The target was a bacterial Sel1 repeat family protein.

Target sequence: MILADYIAGEEANQRGDRQTAFQEFYAAAQKGDGRAYGKLGSMYLYGLGTKKDYHQAYIWFHMGYLTGERESERFRDAASSMMNRKEYLKAVDAAEIQRVKLNLGTEPPQQMPPKPNR

Starting nanobody, numbered sequentially along the chain: QVQLQESGGGLVQPGGSLRLSCAASGSSGGPTSMGWYRQTPGNQRELVATIASLGGTYYADSLKGRFTISRENAENTVYLQMNSLKPEDTAIYYCKYSEIDRGLRLYDYWGQGTQVTVSS

Computed backbone of the complex, before any changes:
Amino acid sequence: MILADYIAGEEANQRGDRQTAFQEFYAAAQKGDGRAYGKLGSMYLYGLGTKKDYHQAYIWFHMGYLTGERESERFRDAASSMMNRKEYLKAVDAAEIQRVKLNLGTEPPQQMPPKPNR
Amino acid sequence: QVQLQESGGGLVQPGGSLRLSCAASGSSGGPTSMGWYRQTPGNQRELVATIASLGGTYYADSLKGRFTISRENAENTVYLQMNSLKPEDTAIYYCKYSEIDRGLRLYDYWGQGTQVTVSS
């Protein structure tokens, strides 16, 4: 029986094995498993199981944002605030390349507007 | 509305070179990325190369080293230099253009395609 990379990442994370969790979430994200995008972004942002990397955090939170993860937009913007303008622009470019590689859509899934409560 | 015009396709001998170009008109702000895809009959379009607005690039693994993507920012024009062409490179090549409009929506636009034929 072969465990899915995302599931293995969650199991490693639950036991505190950050390095294994990072490797499994990275593999899952590279295969297009959208559940891993925000996880991978957080691991780069805080240096969990990997060296802290705001450039990579920006990229993967942006992928999470494009798949509809509400918190990923805020964390993407937090990562951008830790970079100077030149670093930020390079991250924006790299995020566009990653979007194309993953064949992601052009915007988050649209949500129906809430009904007015008038 | 963005319109794309591809050019530079044609018939070439194996080992030859072609340079494709794609010019965008009607854009309000310029692209987030431009790129090239190709398609053979009965198959889905496949990514060849992409260039982002600040020059970041990606190439499909099977084509690395033979093709070079570049862009002319002032003209919203993207180029694909294709060297060492092989018969399996025969396809219709499509330009793709992505931009964010003023409503913060990302749009993808496609060209009409240009035929590349590599034949002995």
């Amino acid at each position: 029986m072969i465990l899915a990379d995302y599931i293995a990442g969650e199991e490693a994370n639950q036991r505190g094995d950050r390095q294994t969790a990072f490797q499994e979430f990275y593999a899952a994200a590279q295969k297009g498993d959208g559940r891993a995008y925000g996880k991978l972004g957080s691991m780069y942002l805080y240096g969990l199981g990997t060296k802290k990397d705001y450039h990579q955090a920006y990229i993967w939170f942006h992928m999470g944002y494009l798949t509809g993860e509400r918190e990923s937009e805020r964390f993407r913007d937090a990562a951008s605030s830790m970079m100077n303008r030149k670093e930020y622009l390079k991250a924006v470019d790299a995020a566009e390349i990653q979007r194309v590689k993953l064949n992601l859509g052009t915007e988050p899934p649209q949500q129906m507007p809430p009904k007015p409560n008038r | 509305q963005v319109q794309l015009q591809e050019s530079g396709g044609g018939l070439v001998q194996p080992g030859g070179s072609l340079r494709l170009s794609c010019a965008a008109s009607g854009s309000s702000g310029g692209p987030t990325s431009m790129g090239w895809y190709r398609q053979t009959p009965g198959n889905q379009r496949e990514l060849v190369a992409t260039i982002a607005s600040l020059g970041g690039t990606y190439y499909a693994d099977s084509l690395k080293g033979r093709f070079t993507i570049s862009r002319e920012n002032a003209e919203n024009t993207v180029y694909l230099q294709m060297n060492s062409l092989k018969p399996e490179d025969t396809a219709i090549y499509y330009c793709k253009y992505s931009e964010i409009d003023r409503g913060l929506r990302l749009y993808d636009y496609w060209g009409q395609g240009t035929q590349v034929t590599v034949s002995s």

Nothing here was measured; structures and outcomes alike are computed predictions.

The first round made Thr32Arg in CDR1, and the binder was likely tighter than the starting design. Threonine had hydrogen-bonded to target Glu96, whereas arginine only rested against it, and binder Gly56 lost a backbone hydrogen bond to target Asp93. The contacts did not explain the gain, though a positive charge may have suited this acidic patch. The variant became the reference, the design on which further substitutions were made.

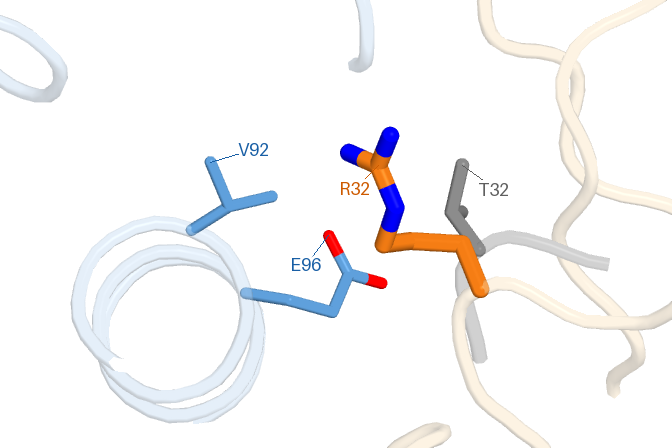
Thr32Arg beside target Val92 and Glu96, with the old side chain gray, the new one orange and target residues blue. These views use one predicted model apiece and draw its polar contacts as dashes; the description keeps to bonds found in a majority of the models.

Engineered into the reference, Gly55Leu in CDR2 loosened predicted binding. Glycine had only grazed target Asp93, yet with leucine the binder could not be placed reliably. Perhaps the loop needed glycine's small size or backbone freedom. Gly55 stayed.

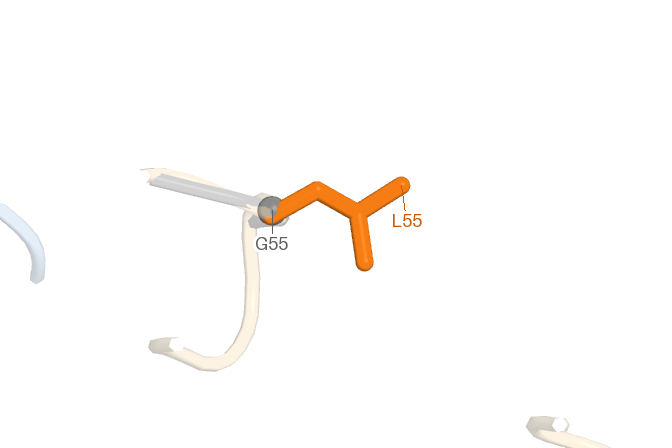
Gly55Leu, with no target residue near enough to draw.

Modeling suggested that Tyr58Gln in CDR2 loosened binding greatly. The binder's tyrosine had lain against target Lys101, and glutamine gave no dependable pose, possibly because an amide offers little nonpolar surface to a lysine's hydrocarbon stem. The reference stood.

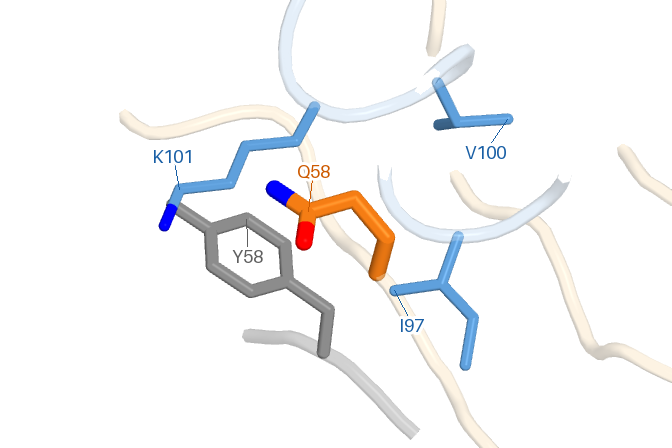
Tyr58Gln with target Ile97, Val100 and Lys101.

Introducing Arg32Val/Ser33Ala into CDR1 sharply decreased predicted affinity, and the pair was dropped. Both original residues had touched target Glu96, the serine through a hydrogen bond, and the variant had no trustworthy placement. Losing that hydroxyl was a plausible cause, but the substitutions were not separated.

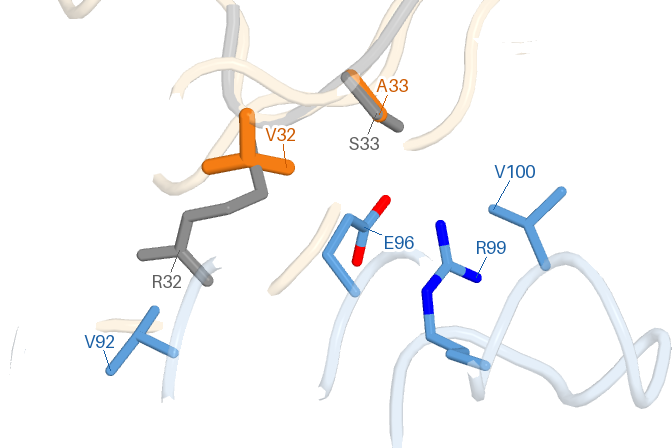
Arg32Val/Ser33Ala laid onto the earlier pose, with target Val92, Glu96, Arg99 and Val100.

Gly56Ser/Tyr58Leu in CDR2 was likely an improvement. Where glycine had hardly reached the target, serine hydrogen-bonded to its Asp93 and leaned on its Ile97. Leucine kept tyrosine's contact with target Lys101 and added Ile97 and Val100, suggesting a good fit to this aliphatic stretch of helix. Either substitution could have supplied the gain, and both entered the reference.

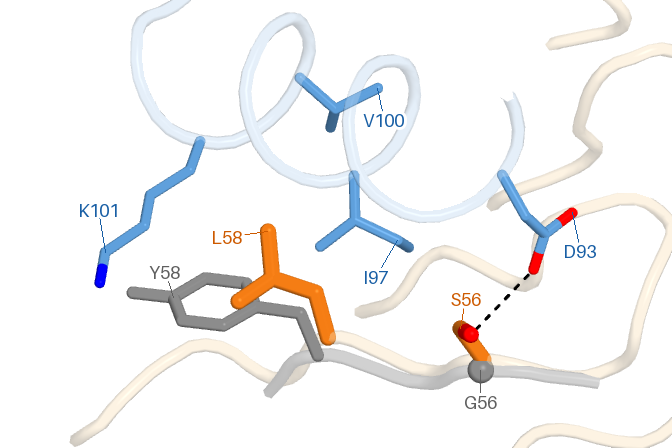
Gly56Ser/Tyr58Leu with target Asp93, Ile97, Val100 and Lys101.

According to the prediction, the CDR3 variant Ser98Glu/Asp108Trp bound worse than the reference. Glutamate turned serine's hydrogen bond to target Arg99 into a salt bridge, but tryptophan gave up aspartate's own bridge to that arginine and its contact with target Thr106, finding no lasting partner. The binder shifted, its Arg32 pairing with target Glu96 as its Ser33 let go. The new bridges apparently did not repay the losses, and neither substitution was kept.

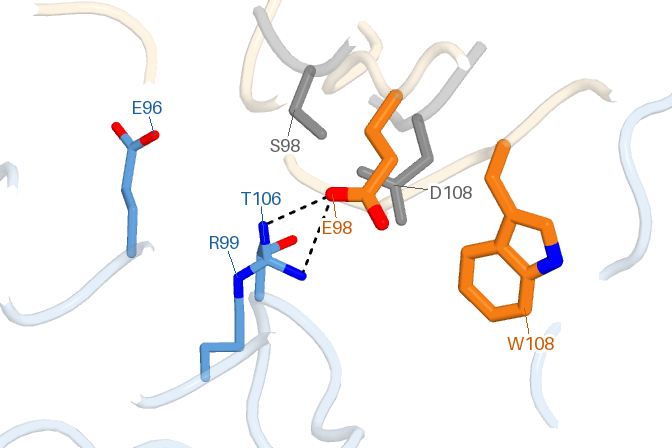
Ser98Glu/Asp108Trp with target Glu96, Arg99 and Thr106.

With Ser33Asp/Leu106Ile, the binder was likely far looser than the reference. Ser33 had hydrogen-bonded to target Glu96, and Leu106 in CDR3 had sat against target Arg99 and Thr106; afterward no credible pose emerged. Repulsion between aspartate and Glu96 seemed a natural explanation, although isoleucine may have contributed. Both were discarded.

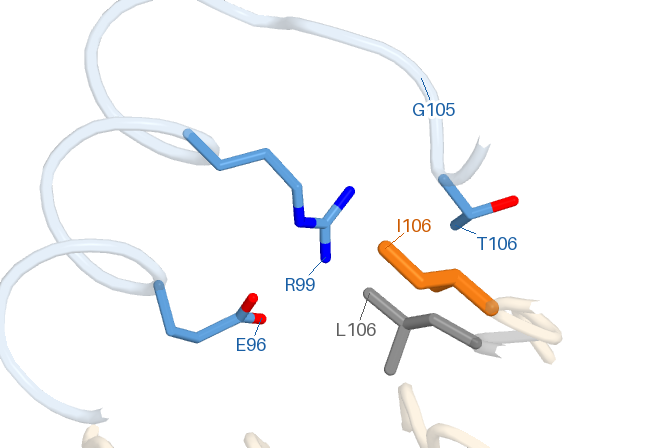
Leu106Ile laid onto the earlier pose, with target Glu96, Arg99, Gly105 and Thr106.

Arg32Val/Ser33Ala, now built into the reference carrying Ser56 and Leu58, greatly loosened predicted binding. Arg32 had touched target Val92 and Glu96, Ser33 had bonded to Glu96, and the pose again became uncertain. The revised CDR2 evidently could not compensate, so the reference was unchanged.

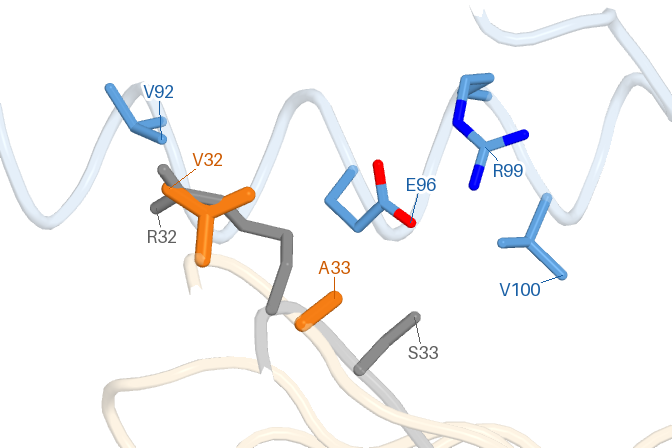
Arg32Val/Ser33Ala with target Val92, Glu96, Arg99 and Val100.

The modeled complex suggested that Arg105Lys/Tyr107Val in CDR3 left binding about the same. Lysine preserved arginine's salt bridge to target Glu107, and valine, like tyrosine, merely brushed target Thr106. Keeping the charge was probably enough, but without a gain the pair was not adopted.

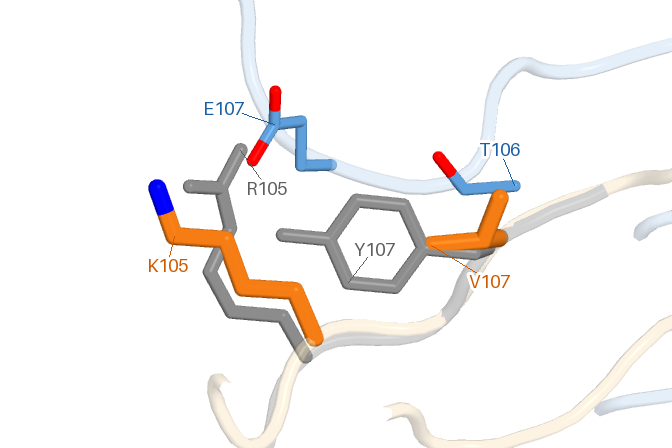
Arg105Lys/Tyr107Val with target Thr106 and Glu107.

Introducing Arg32Tyr/Thr50Val decreased predicted affinity. Valine in CDR2 met target Val100 as threonine had, but tyrosine lost arginine's contacts with target Val92 and Glu96, perhaps because a rigid ring fitted poorly there. The binder moved, breaking its Ser53 side-chain bond to target Asp93 and its Arg105 bridge to target Glu107. The reference stood.

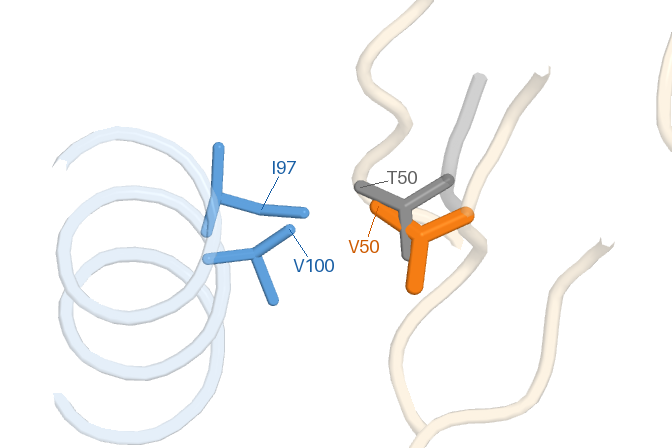
Thr50Val with target Ile97 and Val100.

Arg32Val/Ser53Ile/Arg102Ser was likely a large setback. Valine lost target Val92 and scarcely reached Glu96. Isoleucine in CDR2 kept the backbone hydrogen bond to target Asp93 but lacked serine's side-chain bond, and neighboring Leu54 came away from target Lys90. Position 102 in CDR3 had no persistent contact either way. The losses along the helix may have added up, and the trio was set aside.

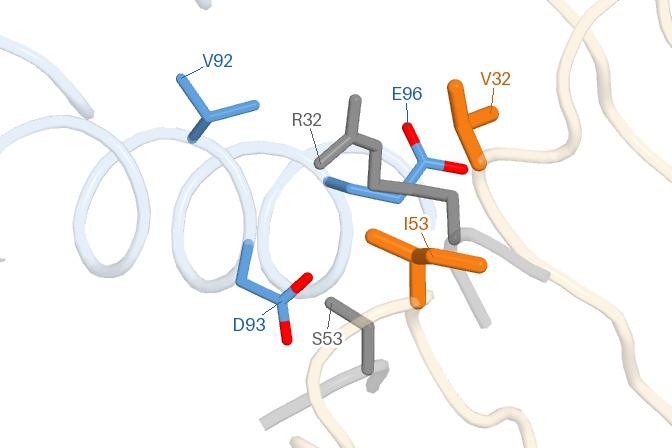
Arg32Val/Ser53Ile with target Val92, Asp93 and Glu96.

The prediction had Ser56Gln/Leu106Ile binding worse than the reference. Glutamine still touched target Ile97 but lost serine's hydrogen bond to Asp93, perhaps being too long. Isoleucine held on to target Thr106 but not Arg99. A new contact between binder Ala52 and target Asp93 apparently fell short of compensating, and the pair was rejected.

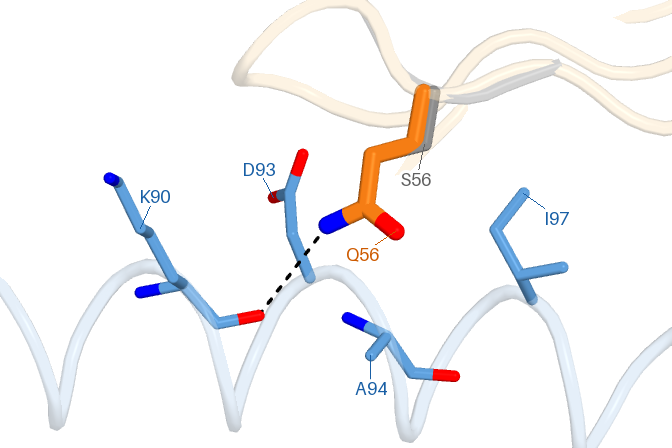
Ser56Gln with target Lys90, Asp93, Ala94 and Ile97.

With Arg32Thr/Ser98Thr, the binder was likely much looser, so the reference remained. Thr32 kept arginine's contact with target Glu96 but not Val92. Thr98, despite retaining a hydroxyl, lost serine's hydrogen bond to target Arg99; its extra methyl may have turned the hydroxyl away. These modest changes only partly explained so large a drop.

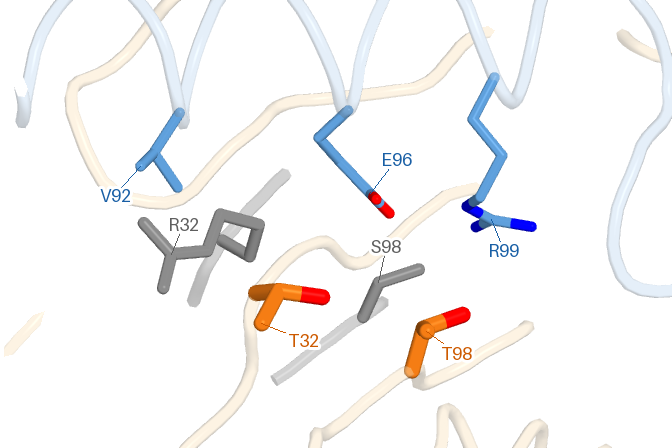
Arg32Thr/Ser98Thr with target Val92, Glu96 and Arg99.

Engineered into the reference, Ser53Ile/Ile100Phe/Leu104Arg tightened predicted binding. Ile53 traded serine's side-chain hydrogen bond for packing against target Val92 and Asp93, keeping the backbone bond. In CDR3, where neither old residue had held a contact, Phe100 reached Val92 and Arg104 skimmed target Tyr88. The binder resettled, bringing its Ala52 against target Asp93 and Glu96, disengaging its Arg32 and parting its Arg105 from target Glu107. Burying Val92 plausibly helped, though no substitution could be credited alone. All three were carried forward.

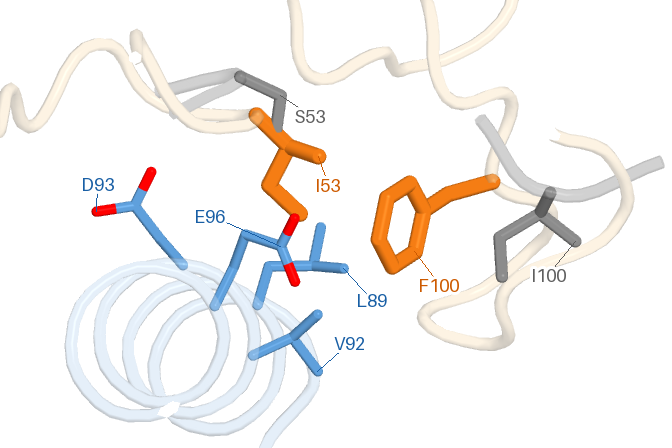
Ser53Ile/Ile100Phe with target Leu89, Val92, Asp93 and Glu96.

The modeled complex suggested that Gly30Leu/Arg32Val in CDR1 tightened binding. Neither old residue was steadily engaged, whereas Leu30 lightly touched target Tyr88 and Leu89, and Val32 nestled against Val92 and Glu96. The pose moved again: binder Ser98 bonded to target Arg99, Phe100 met target His62, and Arg104 made a backbone hydrogen bond with target Arg76. Binder Arg105 lost a bridge to target Glu96 but escaped the like charge of Arg99. Val32 had previously appeared in much poorer variants, so its value probably depended on its neighbors and the pose. This became the reference.

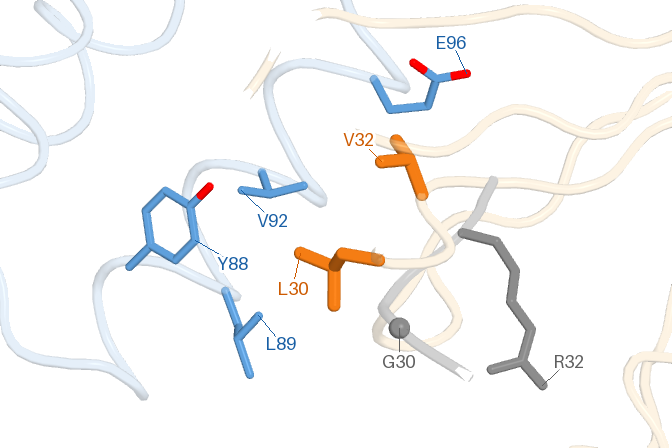
Gly30Leu/Arg32Val, with the old binder laid onto the new pose, beside target Tyr88, Leu89, Val92 and Glu96.

Introducing Pro31Phe/Arg102Ser increased predicted affinity, and both were kept. Neither position, in CDR1 and CDR3 respectively, held a steady target contact before or after, and binder Gly55 lost a backbone hydrogen bond to target Asp93. The contacts did not explain the gain; an effect on loop shape was possible.

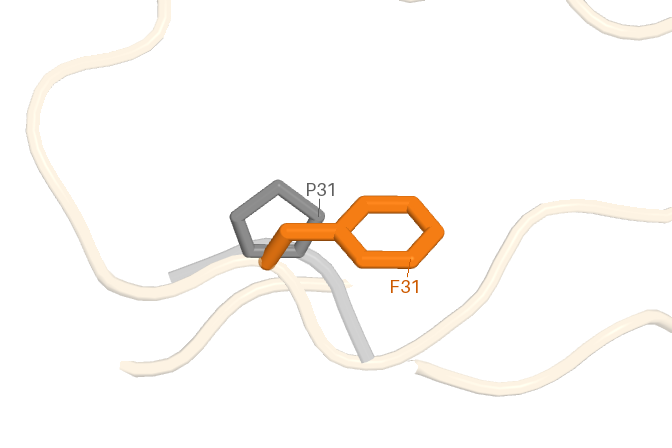
Pro31Phe, with no target residue near enough to draw.

That round gave the best design overall, with a confidently modeled interface and far better predicted binding than the start. It carried Gly30Leu/Pro31Phe/Thr32Val/Ser53Ile/Gly56Ser/Tyr58Leu/Ile100Phe/Arg102Ser/Leu104Arg.

Final sequence: QVQLQESGGGLVQPGGSLRLSCAASGSSGLFVSMGWYRQTPGNQRELVATIAILGSTLYADSLKGRFTISRENAENTVYLQMNSLKPEDTAIYYCKYSEFDSGRRLYDYWGQGTQVTVSS

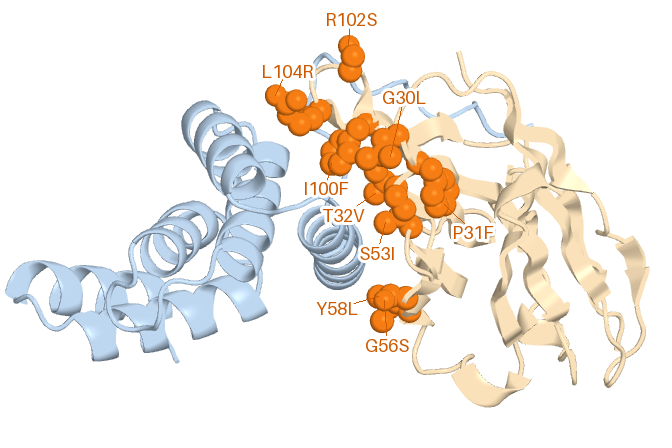
The whole final complex, with the target pale blue, the binder pale orange and side chains that differ from the start as orange spheres.

The predictions favored a binder that covered the target helix from Leu89 to Lys101 with nonpolar side chains while offering small hydrogen-bond donors to its acids. Binder Val32, Ile53 and Phe100 gathered around target Val92, Leu54 covered target Leu89 and Lys90, and Leu47, Thr50 and Leu58 met target Val100. Binder Ser33 bonded to target Glu96, while Ser56 and the CDR2 backbone held target Asp93. In CDR3, a serine at 98, a leucine at 106 and an aspartate at 108 engaged target Arg99, and a positive side chain at 105 found an acidic partner, ultimately target Glu73.

The predictions disfavored leucine in place of binder Gly55 and glutamine at 58. Variants replacing binder Ser33, Ser56, Ser98, Leu106 or Asp108 also fared worse, though always with another substitution present. Context mattered too: Val32, Ile53 and Ser102 did badly together in one background, yet all three belonged to the design with the best predicted binding.